Biochemist: The target is an SRPBCC family protein from Galactobacter valiniphilus: MRYERVLAFPAERVWAACSTDAGLNPWIGALRGSASAGDLAFAMTAEGAEAPWVPVEVEACAEASGWDVRLDAGMGAWRFVLSLAAHPDGTLLRFEHRMDSLDELRPYGTGWDYYLDRLELALSGGEIASVDFVAVNDALAPVFEELFAEAEGRG

The starting design is a 63-residue minibinder: MEDDKVNLEEIKEFVDEDDIEEIRMKEIGGKRFIVAYVREDDRPYLLAFFKKNGKLRVVQIEI

A model of the two together, with the target as the first chain:
Amino acid sequence: MRYERVLAFPAERVWAACSTDAGLNPWIGALRGSASAGDLAFAMTAEGAEAPWVPVEVEACAEASGWDVRLDAGMGAWRFVLSLAAHPDGTLLRFEHRMDSLDELRPYGTGWDYYLDRLELALSGGEIASVDFVAVNDALAPVFEELFAEAEGRG
Amino acid sequence: MEDDKVNLEEIKEFVDEDDIEEIRMKEIGGKRFIVAYVREDDRPYLLAFFKKNGKLRVVQIEI
Repeated sequence: MRYERVLAFPAERVWAACSTDAGLNPWIGALRGSASAGDLAFAMTAEGAEAPWVPVEVEACAEASGWDVRLDAGMGAWRFVLSLAAHPDGTLLRFEHRMDSLDELRPYGTGWDYYLDRLELALSGGEIASVDFVAVNDALAPVFEELFAEAEGRG
Repeated sequence: MEDDKVNLEEIKEFVDEDDIEEIRMKEIGGKRFIVAYVREDDRPYLLAFFKKNGKLRVVQIEI
């Protein structure tokens, strides 16, 4: 499942917001260690201060262009792909969450829309607390349920 | 929510018209959105287009 957004910011700013501890902290979580030392880990601290540190394996990384990572959350491997491309109005962000089936993706549809709203506010210096997860989920859950039903019906 | 309508010009920015097999207009829970059924190089996928607070959202699901 892939999300696409045009962000009114240079690619280097979007990249820093998605690839550094300082950039991730305002909107999603914390990053520690490094890929070269073999101890890179991410904690989704936006969901709570007790968020577990999850090992991160970097499959590919190109500065200001994208990354491809795997997270070992103990309940399965999650794969995330980010790409950034030039756009006349700023940067085109593509964010993909890959799972083995549509049923595994189904719980995450509205959640990533919510976090991408938080990313945009972090970039603009807006009030990130103004994004209400329950409001986002209530508004969009029926849309994503229909999307997954359409995808299963065609598959 | 007539102000949250997606127009067809906005879709062309994200997909080649020649790759679109079908477009459906959907309304669920008072939300209006577009589903485009796309085949690009024999790879089928869905593109969904909806607006949230006047801003376009685009989601792709492989099928």

Where do they meet?

Structural biologist: The binder's fourth strand pairs with the target's first, at Arg2 and Glu4, and its sheet covers the target's helical stretch from Leu140 to Arg154. Every structure and binding change here is a computed prediction, not a measurement. Each variant is compared with the parent, the best design so far. Swapped residues are the binder's, and the partners they touch are the target's.

Biochemist: Consider Val35Pro with Tyr37Phe. Val35 has no steady partner, while Tyr37 hydrogen-bonds to Glu150 and rests on Arg154. Does this raise, lower or preserve binding?

Structural biologist: It is predicted to preserve it, so the parent stays. Phe37 cannot make the hydrogen bond, but both new residues lie against Glu150, which may compensate.

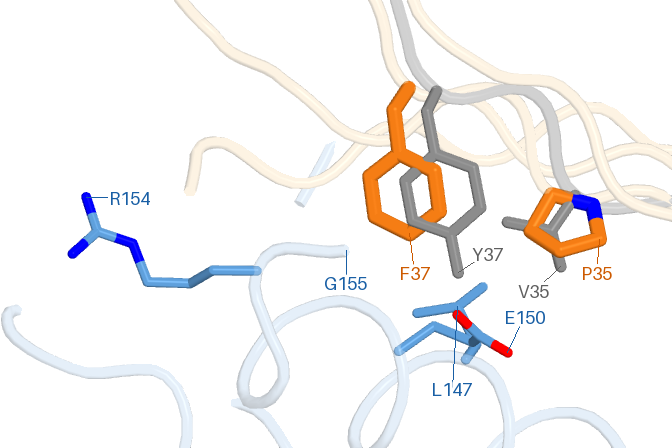
Tyr37Phe and Val35Pro near Glu150 and Arg154, with old side chains gray, new ones orange and target residues blue. In every panel, a dashed line is a polar contact in that particular model; the text counts only contacts that most of the models share.

Biochemist: Phe14 leans on Glu4, Arg57 pairs with Asp117 beside Arg5, and Gln60 hydrogen-bonds to Arg2. Classify Phe14Asn, Arg57His and Gln60Asp together: enhancing, neutral or detrimental?

Structural biologist: Detrimental, by prediction. Asn14 hardly reaches Glu4, and His57 trades the salt bridge for hydrogen bonds to Arg5 and Asp113. Asp60 pairs with Arg2 but sits near negative Glu4. Lost packing or repulsion could be responsible.

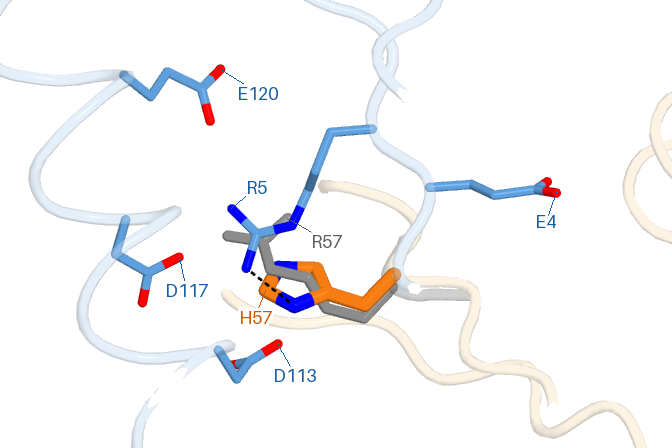
Arg57His with the target's Arg5, Asp113 and Asp117.

Biochemist: Tell me what Gln60Arg does to affinity. Gln60 holds Arg2 through both backbone and side chain.

Structural biologist: It leaves predicted affinity about unchanged. The backbone bond and packing survive, apparently enough to tolerate two neighboring positive charges.

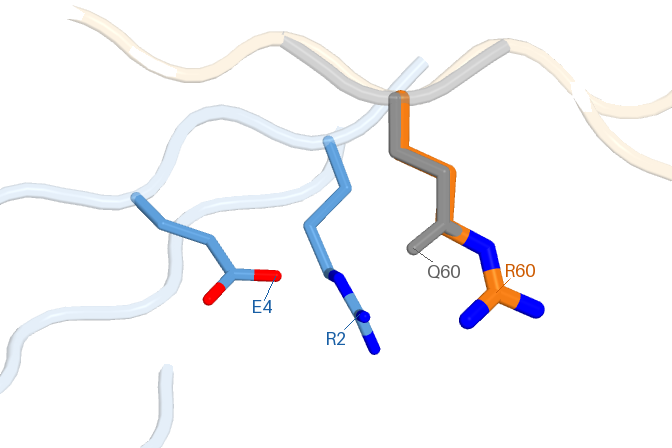
Gln60Arg beside the target's Arg2 and Glu4.

Biochemist: Lys55 pairs with Glu120, Val59 nestles against Met1, Tyr3 and Phe144, and Glu62 grazes Leu102. Do Lys55Phe, Val59Arg and Glu62Ser improve or worsen binding?

Structural biologist: They worsen predicted binding greatly, and no reliable arrangement of the complex emerges. Forcing a charge into Val59's greasy pocket is a plausible cause, though Lys55's salt bridge is removed too.

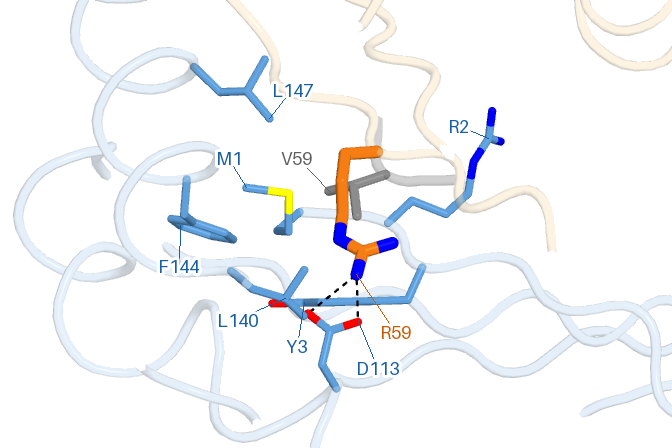
Val59Arg with the target's Met1, Tyr3 and Phe144.

Biochemist: Glu13 hydrogen-bonds to His87, and Arg57 pairs with Asp117. How does Glu13Trp with Arg57His stack up against the parent?

Structural biologist: Roughly level in the prediction. Trp13 keeps a bond to His87 and reaches Pro88, while His57 again bonds to Arg5 and Asp113. That suggests the earlier loss involving histidine owed more to its companion swaps.

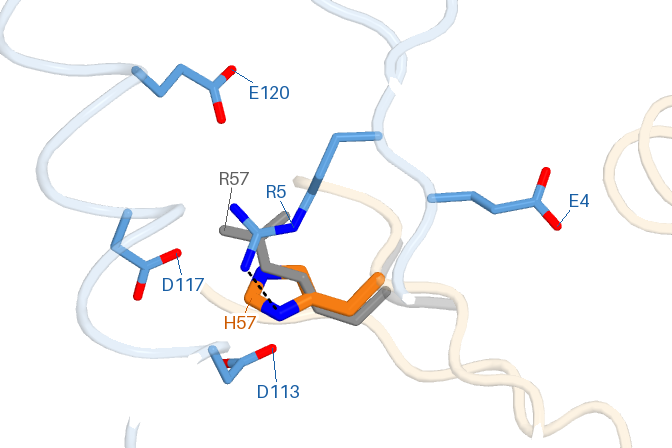
Arg57His among the target's Arg5, Asp113 and Asp117.

Biochemist: Arg24 pairs with Glu150 near Arg154, and Phe50 covers Leu140 and Phe144. Explain briefly how Arg24Gln with Phe50Leu changes binding.

Structural biologist: It leaves modelled binding much as is. Gln24 has no lasting partner and Leu50 only brushes Leu140. The contacts don't explain why those losses cost so little.

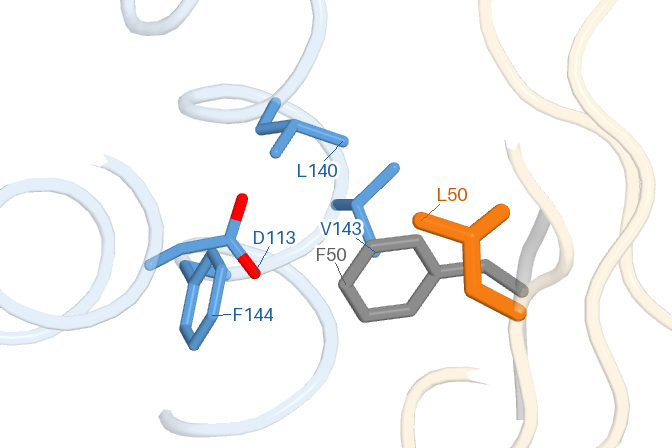
Phe50Leu near the target's Leu140 and Phe144.

Biochemist: Consider Phe14Tyr with Ile28Val. Phe14 lies on Glu4, and Ile28 on Pro142 and Glu146. Is binding raised, lowered or preserved?

Structural biologist: Preserved, as computed. Both keep their partners, probably because one remains aromatic and the other branched and nonpolar.

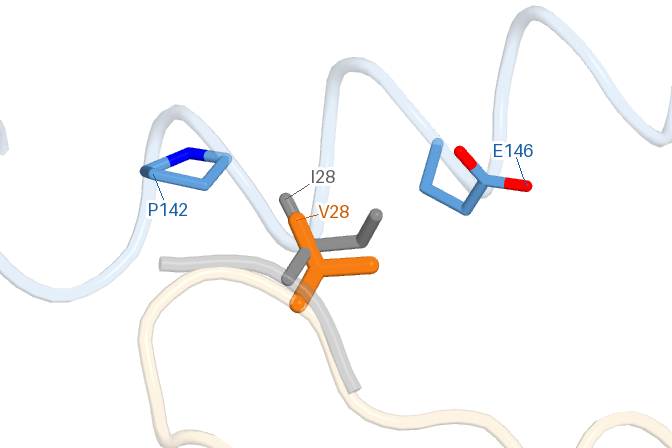
Ile28Val against the target's Pro142 and Glu146.

Biochemist: Gly29 sits in a loop without a steady partner. How would you classify Gly29Asn?

Structural biologist: Neutral for predicted affinity. Asn29 just skims Pro142, seemingly too peripheral to matter.

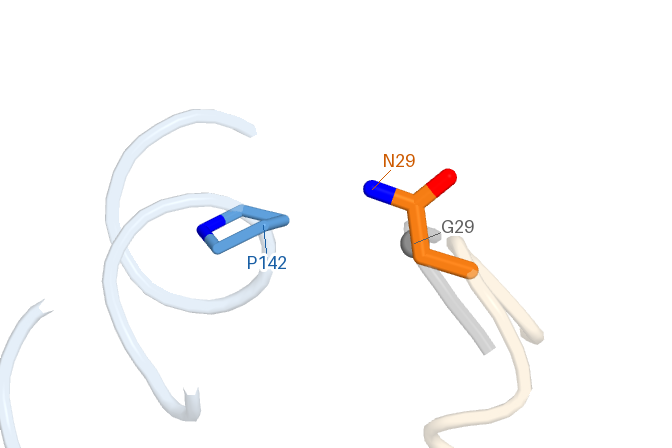
Gly29Asn near the target's Pro142.

Biochemist: Glu22 forms a salt bridge with Arg154, and Gln60 bonds to Arg2. Tell me what Glu22Met with Gln60Leu does to affinity.

Structural biologist: It leaves expected affinity about the same. Met22 loses contact, while Leu60 keeps the backbone bond and packing at Arg2. Strand pairing seems to matter more there than a side-chain hydrogen bond.

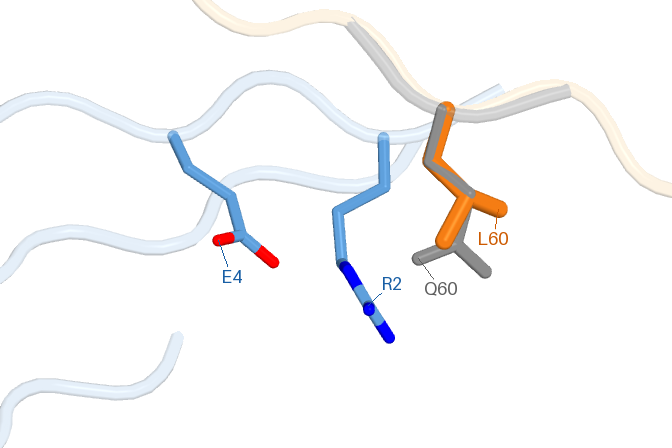
Gln60Leu beside the target's Arg2 and Glu4.

Biochemist: Phe14 touches Glu4, Arg24 pairs with Glu150, and Leu46 rests on Glu150 and Ala151. Can you tell me whether Phe14Ile, Arg24Tyr and Leu46Tyr improve or worsen binding?

Structural biologist: They are predicted to worsen it. Tyr46 hydrogen-bonds to Arg154 and Glu150's backbone, but Ile14 and Tyr24 scarcely reach their partners. The binder's Tyr37 and Glu13 also lose their bonds to Glu150 and His87, so the new bonds may merely displace useful ones.

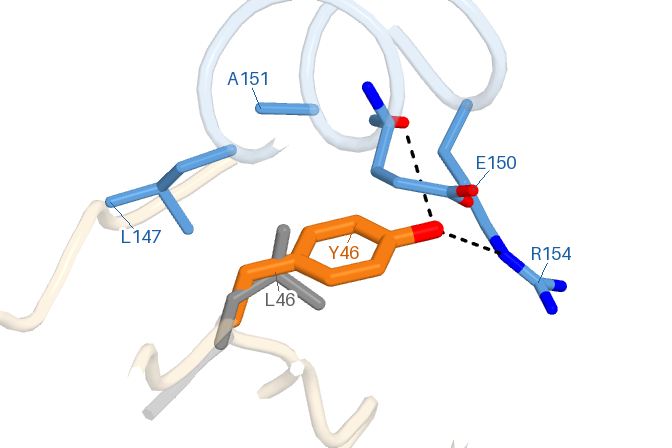
Leu46Tyr with the target's Glu150, Ala151 and Arg154.

Biochemist: Lys31 lies on Ala139 and Val143, Gln60 on Arg2, and Ile63 on Ala151 and Arg154. How does a variant with Lys31Ile, Gln60Arg and Ile63Leu stack up?

Structural biologist: Ahead in predicted binding, so it becomes the parent. All keep their partners, while the binder's Lys52 leaves the target's Asp113 and Asp117 for Leu140. Isoleucine plausibly suits nonpolar Ala139 and Val143 better than lysine does. Gln60Arg alone is neutral, which points toward the other swaps without separating them.

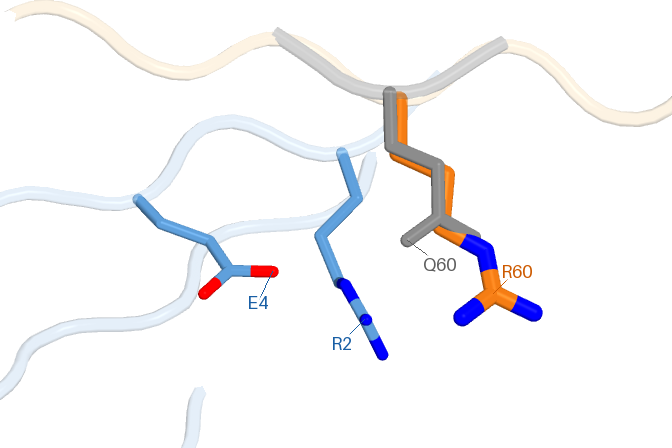
Gln60Arg alongside the target's Arg2 and Glu4.

Biochemist: Phe33 touches Val143, Glu146 and Leu147. Explain how Phe33Leu changes binding.

Structural biologist: It boosts predicted binding and is carried forward. Leu33 keeps Val143 and Glu146, and the binder's Ile28 and Phe50 now reach Val143 too. The smaller side chain may let its neighbors settle closer to the helix.

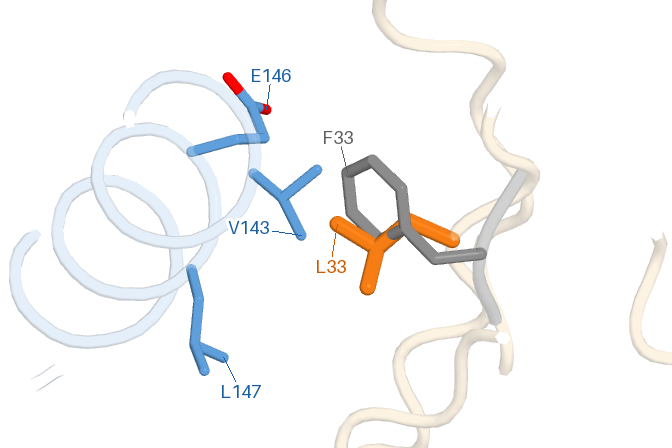
Phe33Leu against the target's Val143, Glu146 and Leu147.

Biochemist: Consider Ile28Met with Arg57Lys. Ile28 covers Pro142, Val143 and Glu146, and Arg57 now pairs with Asp113 and Asp117. Does binding rise, fall or hold?

Structural biologist: It falls, in the prediction. Met28 keeps the same partners and Lys57 keeps the salt bridges, so the contacts offer no clear explanation.

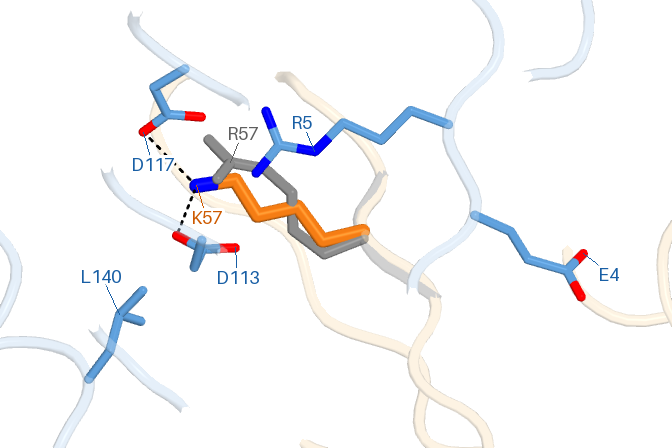
Arg57Lys near the target's Arg5, Asp113 and Asp117.

Biochemist: Ile31 touches Val143. Phe50 covers Leu140, Val143 and Phe144, and Ile61 meets Met1, Leu147 and Phe148. Classify Ile31Val, Phe50Met and Ile61Val together.

Structural biologist: Strongly detrimental to predicted affinity. Val31 still touches Val143, but Met50 retains only that residue, and Val61 pulls away from Leu147 and Phe148. Thinning several nonpolar contacts at once probably leaves the core underfilled. Leucine's earlier tolerance at 50 makes me suspect position 61, though nothing isolates it.

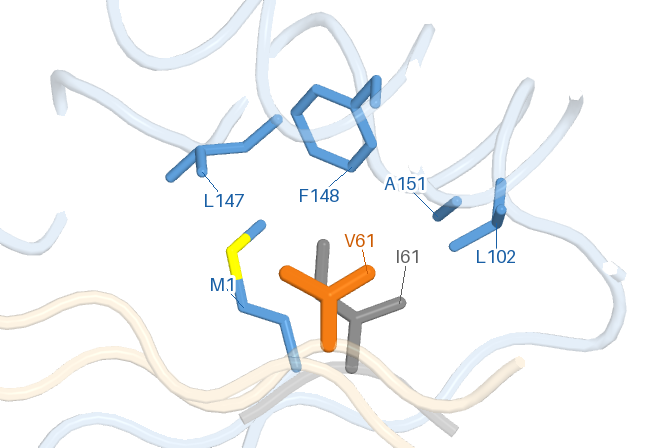
Ile61Val with the target's Met1, Leu147 and Phe148.

Biochemist: Ile28 sits on Pro142, Val143 and Glu146, Arg32 has no regular partner, and Lys52 lies on Leu140. What do Ile28Val, Arg32His and Lys52Arg do to affinity?

Structural biologist: They leave computed affinity about unchanged. Val28 keeps its partners, His32 stays out of contact, and Arg52 extends to Val136. The packing is presumably too similar to make a difference.

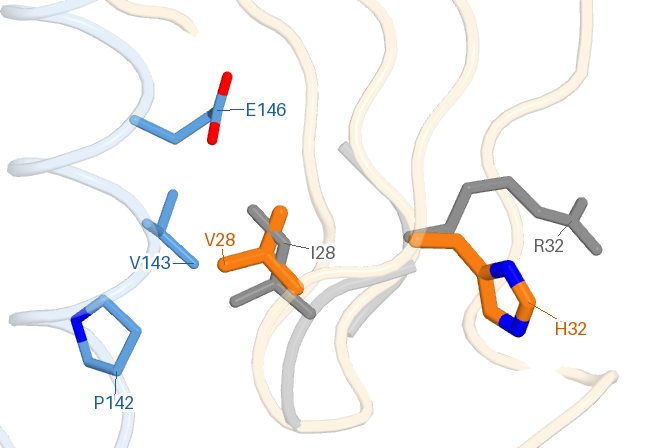
Ile28Val and Arg32His, shown with the target's Pro142, Val143 and Glu146.

Biochemist: Phe14 now only grazes Glu4, Val6 and Leu92. Arg24 pairs with Glu150, and Val58 both rests on Glu4 and bonds to its backbone. Do Phe14Gln, Arg24Lys and Val58Ala improve or worsen binding?

Structural biologist: The prediction is that they worsen it. Lys24 keeps the salt bridge, but Gln14 loses contact and Ala58 retains just the backbone bond. Reduced packing around Glu4 is a likely cost.

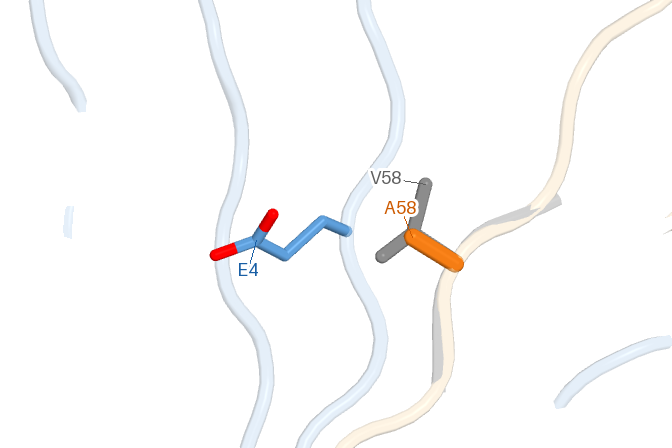
Val58Ala beside the target's Glu4.

Biochemist: Ile31 touches Val143, Leu33 touches Val143 and Glu146, and Val59 meets Met1, Tyr3, Phe144 and Leu147. How do Ile31Thr, Leu33Arg and Val59Ile together compare with the parent?

Structural biologist: Far behind in modelled binding. Thr31 stays on Val143, and Ile59 loses Leu147. Arg33 abandons Val143 to pair with Glu146 and Glu150, while the binder's Arg24 and Lys26 lose their bridges to Glu150. The variant seems to give up nonpolar cover for charge pairs that neighbors already supplied.

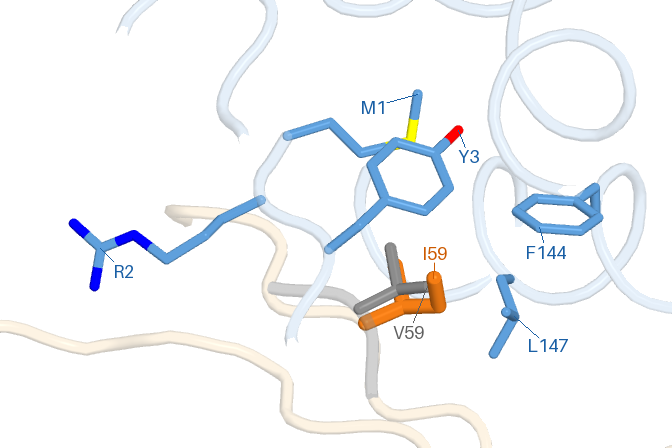
Val59Ile among the target's Met1, Tyr3, Phe144 and Leu147.

Biochemist: Glu13 bonds to His87, Lys26 pairs with Glu146 and Glu150, and Leu46 rests on Glu150 and Ala151. Explain how Glu13Arg, Lys26Met and Leu46Ile change binding.

Structural biologist: They erode predicted binding. Ile46 keeps its partners, but Arg13 leaves His87 and barely reaches Asp89, and Met26 lies on Glu146 with no charge to offer. Those lost polar contacts may account for it.

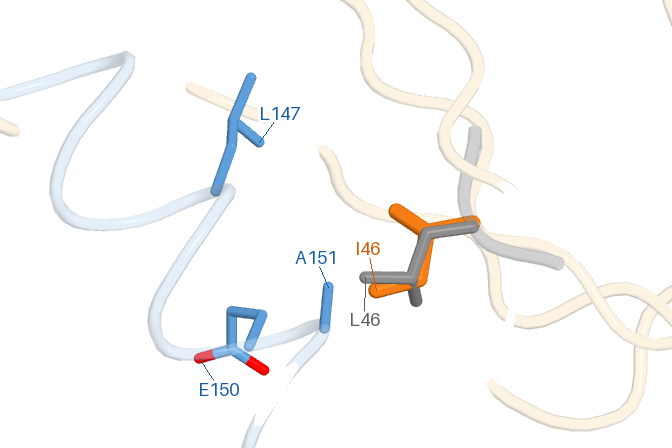
Leu46Ile near the target's Glu150 and Ala151.

Biochemist: Consider Ala48Gly with Lys52Tyr. Ala48 touches Leu147 and Lys52 touches Leu140. Does this raise, lower or preserve binding?

Structural biologist: It raises predicted binding, and both swaps are kept. Gly48 hardly meets Leu147, while Tyr52 spreads across Val136, Ala139 and Leu140. The binder's Val35 and Tyr37 gain contacts with Glu150, and its Ile61 with Ala151. The ring plausibly suits that nonpolar patch, and glycine may allow a closer approach, but their contributions cannot be separated.

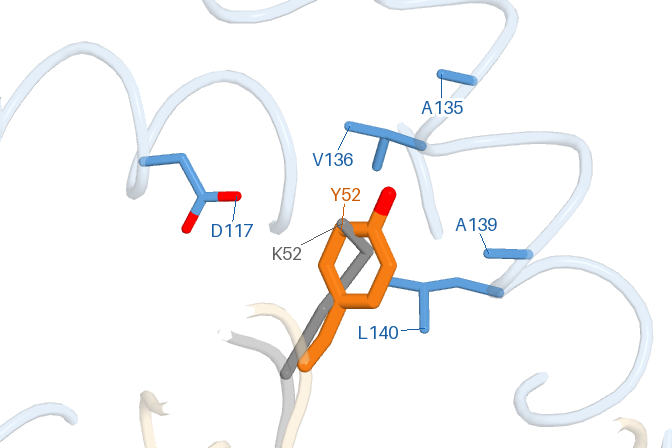
Lys52Tyr against the target's Val136, Ala139 and Leu140.

Biochemist: Which design is best overall?

Structural biologist: That one, carrying Lys31Ile, Phe33Leu, Ala48Gly, Lys52Tyr, Gln60Arg and Ile63Leu. It has a confidently modelled interface and is predicted to bind far better than the start: MEDDKVNLEEIKEFVDEDDIEEIRMKEIGGIRLIVAYVREDDRPYLLGFFKYNGKLRVVRIEL

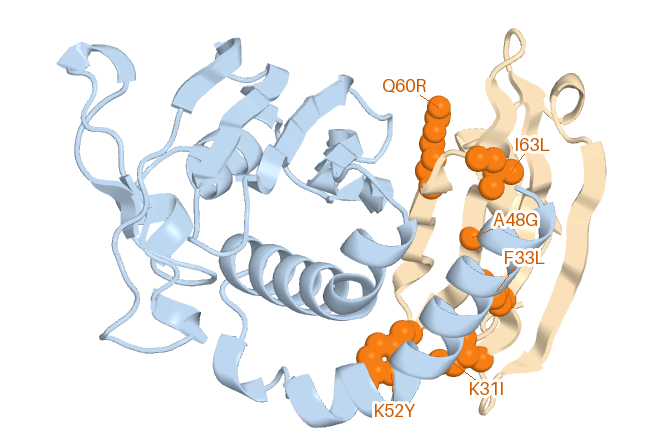
The final complex, with the target pale blue, the binder pale orange and side chains changed from the start as orange spheres.

Biochemist: So what does this target want from a binder?

Structural biologist: The predictions favor a strand paired with the target's Arg2 and Glu4, beside a well-fitted nonpolar core. The binder's Val59 and Ile61 fill the space among the target's Met1, Tyr3, Phe144, Leu147 and Phe148. Its Ile31, Leu33, Phe50 and Tyr52 cover the target's helix from Val136 to Leu147, with leucine preferred to phenylalanine at 33. At the rim, the favored design keeps the binder's Lys26 by the target's Glu146 and Glu150, and its Arg57 by Asp113 and Asp117. Binder position 60 accepts glutamine, arginine or leucine with the backbone pairing intact.

The cautions come from combined swaps, so they are less certain. On the binder, the predictions disfavor charges at 33 or 59, shrinking several core side chains together, and stripping packing from 14 and 58. New salt bridges or hydrogen bonds seem a poor trade when they displace existing contacts.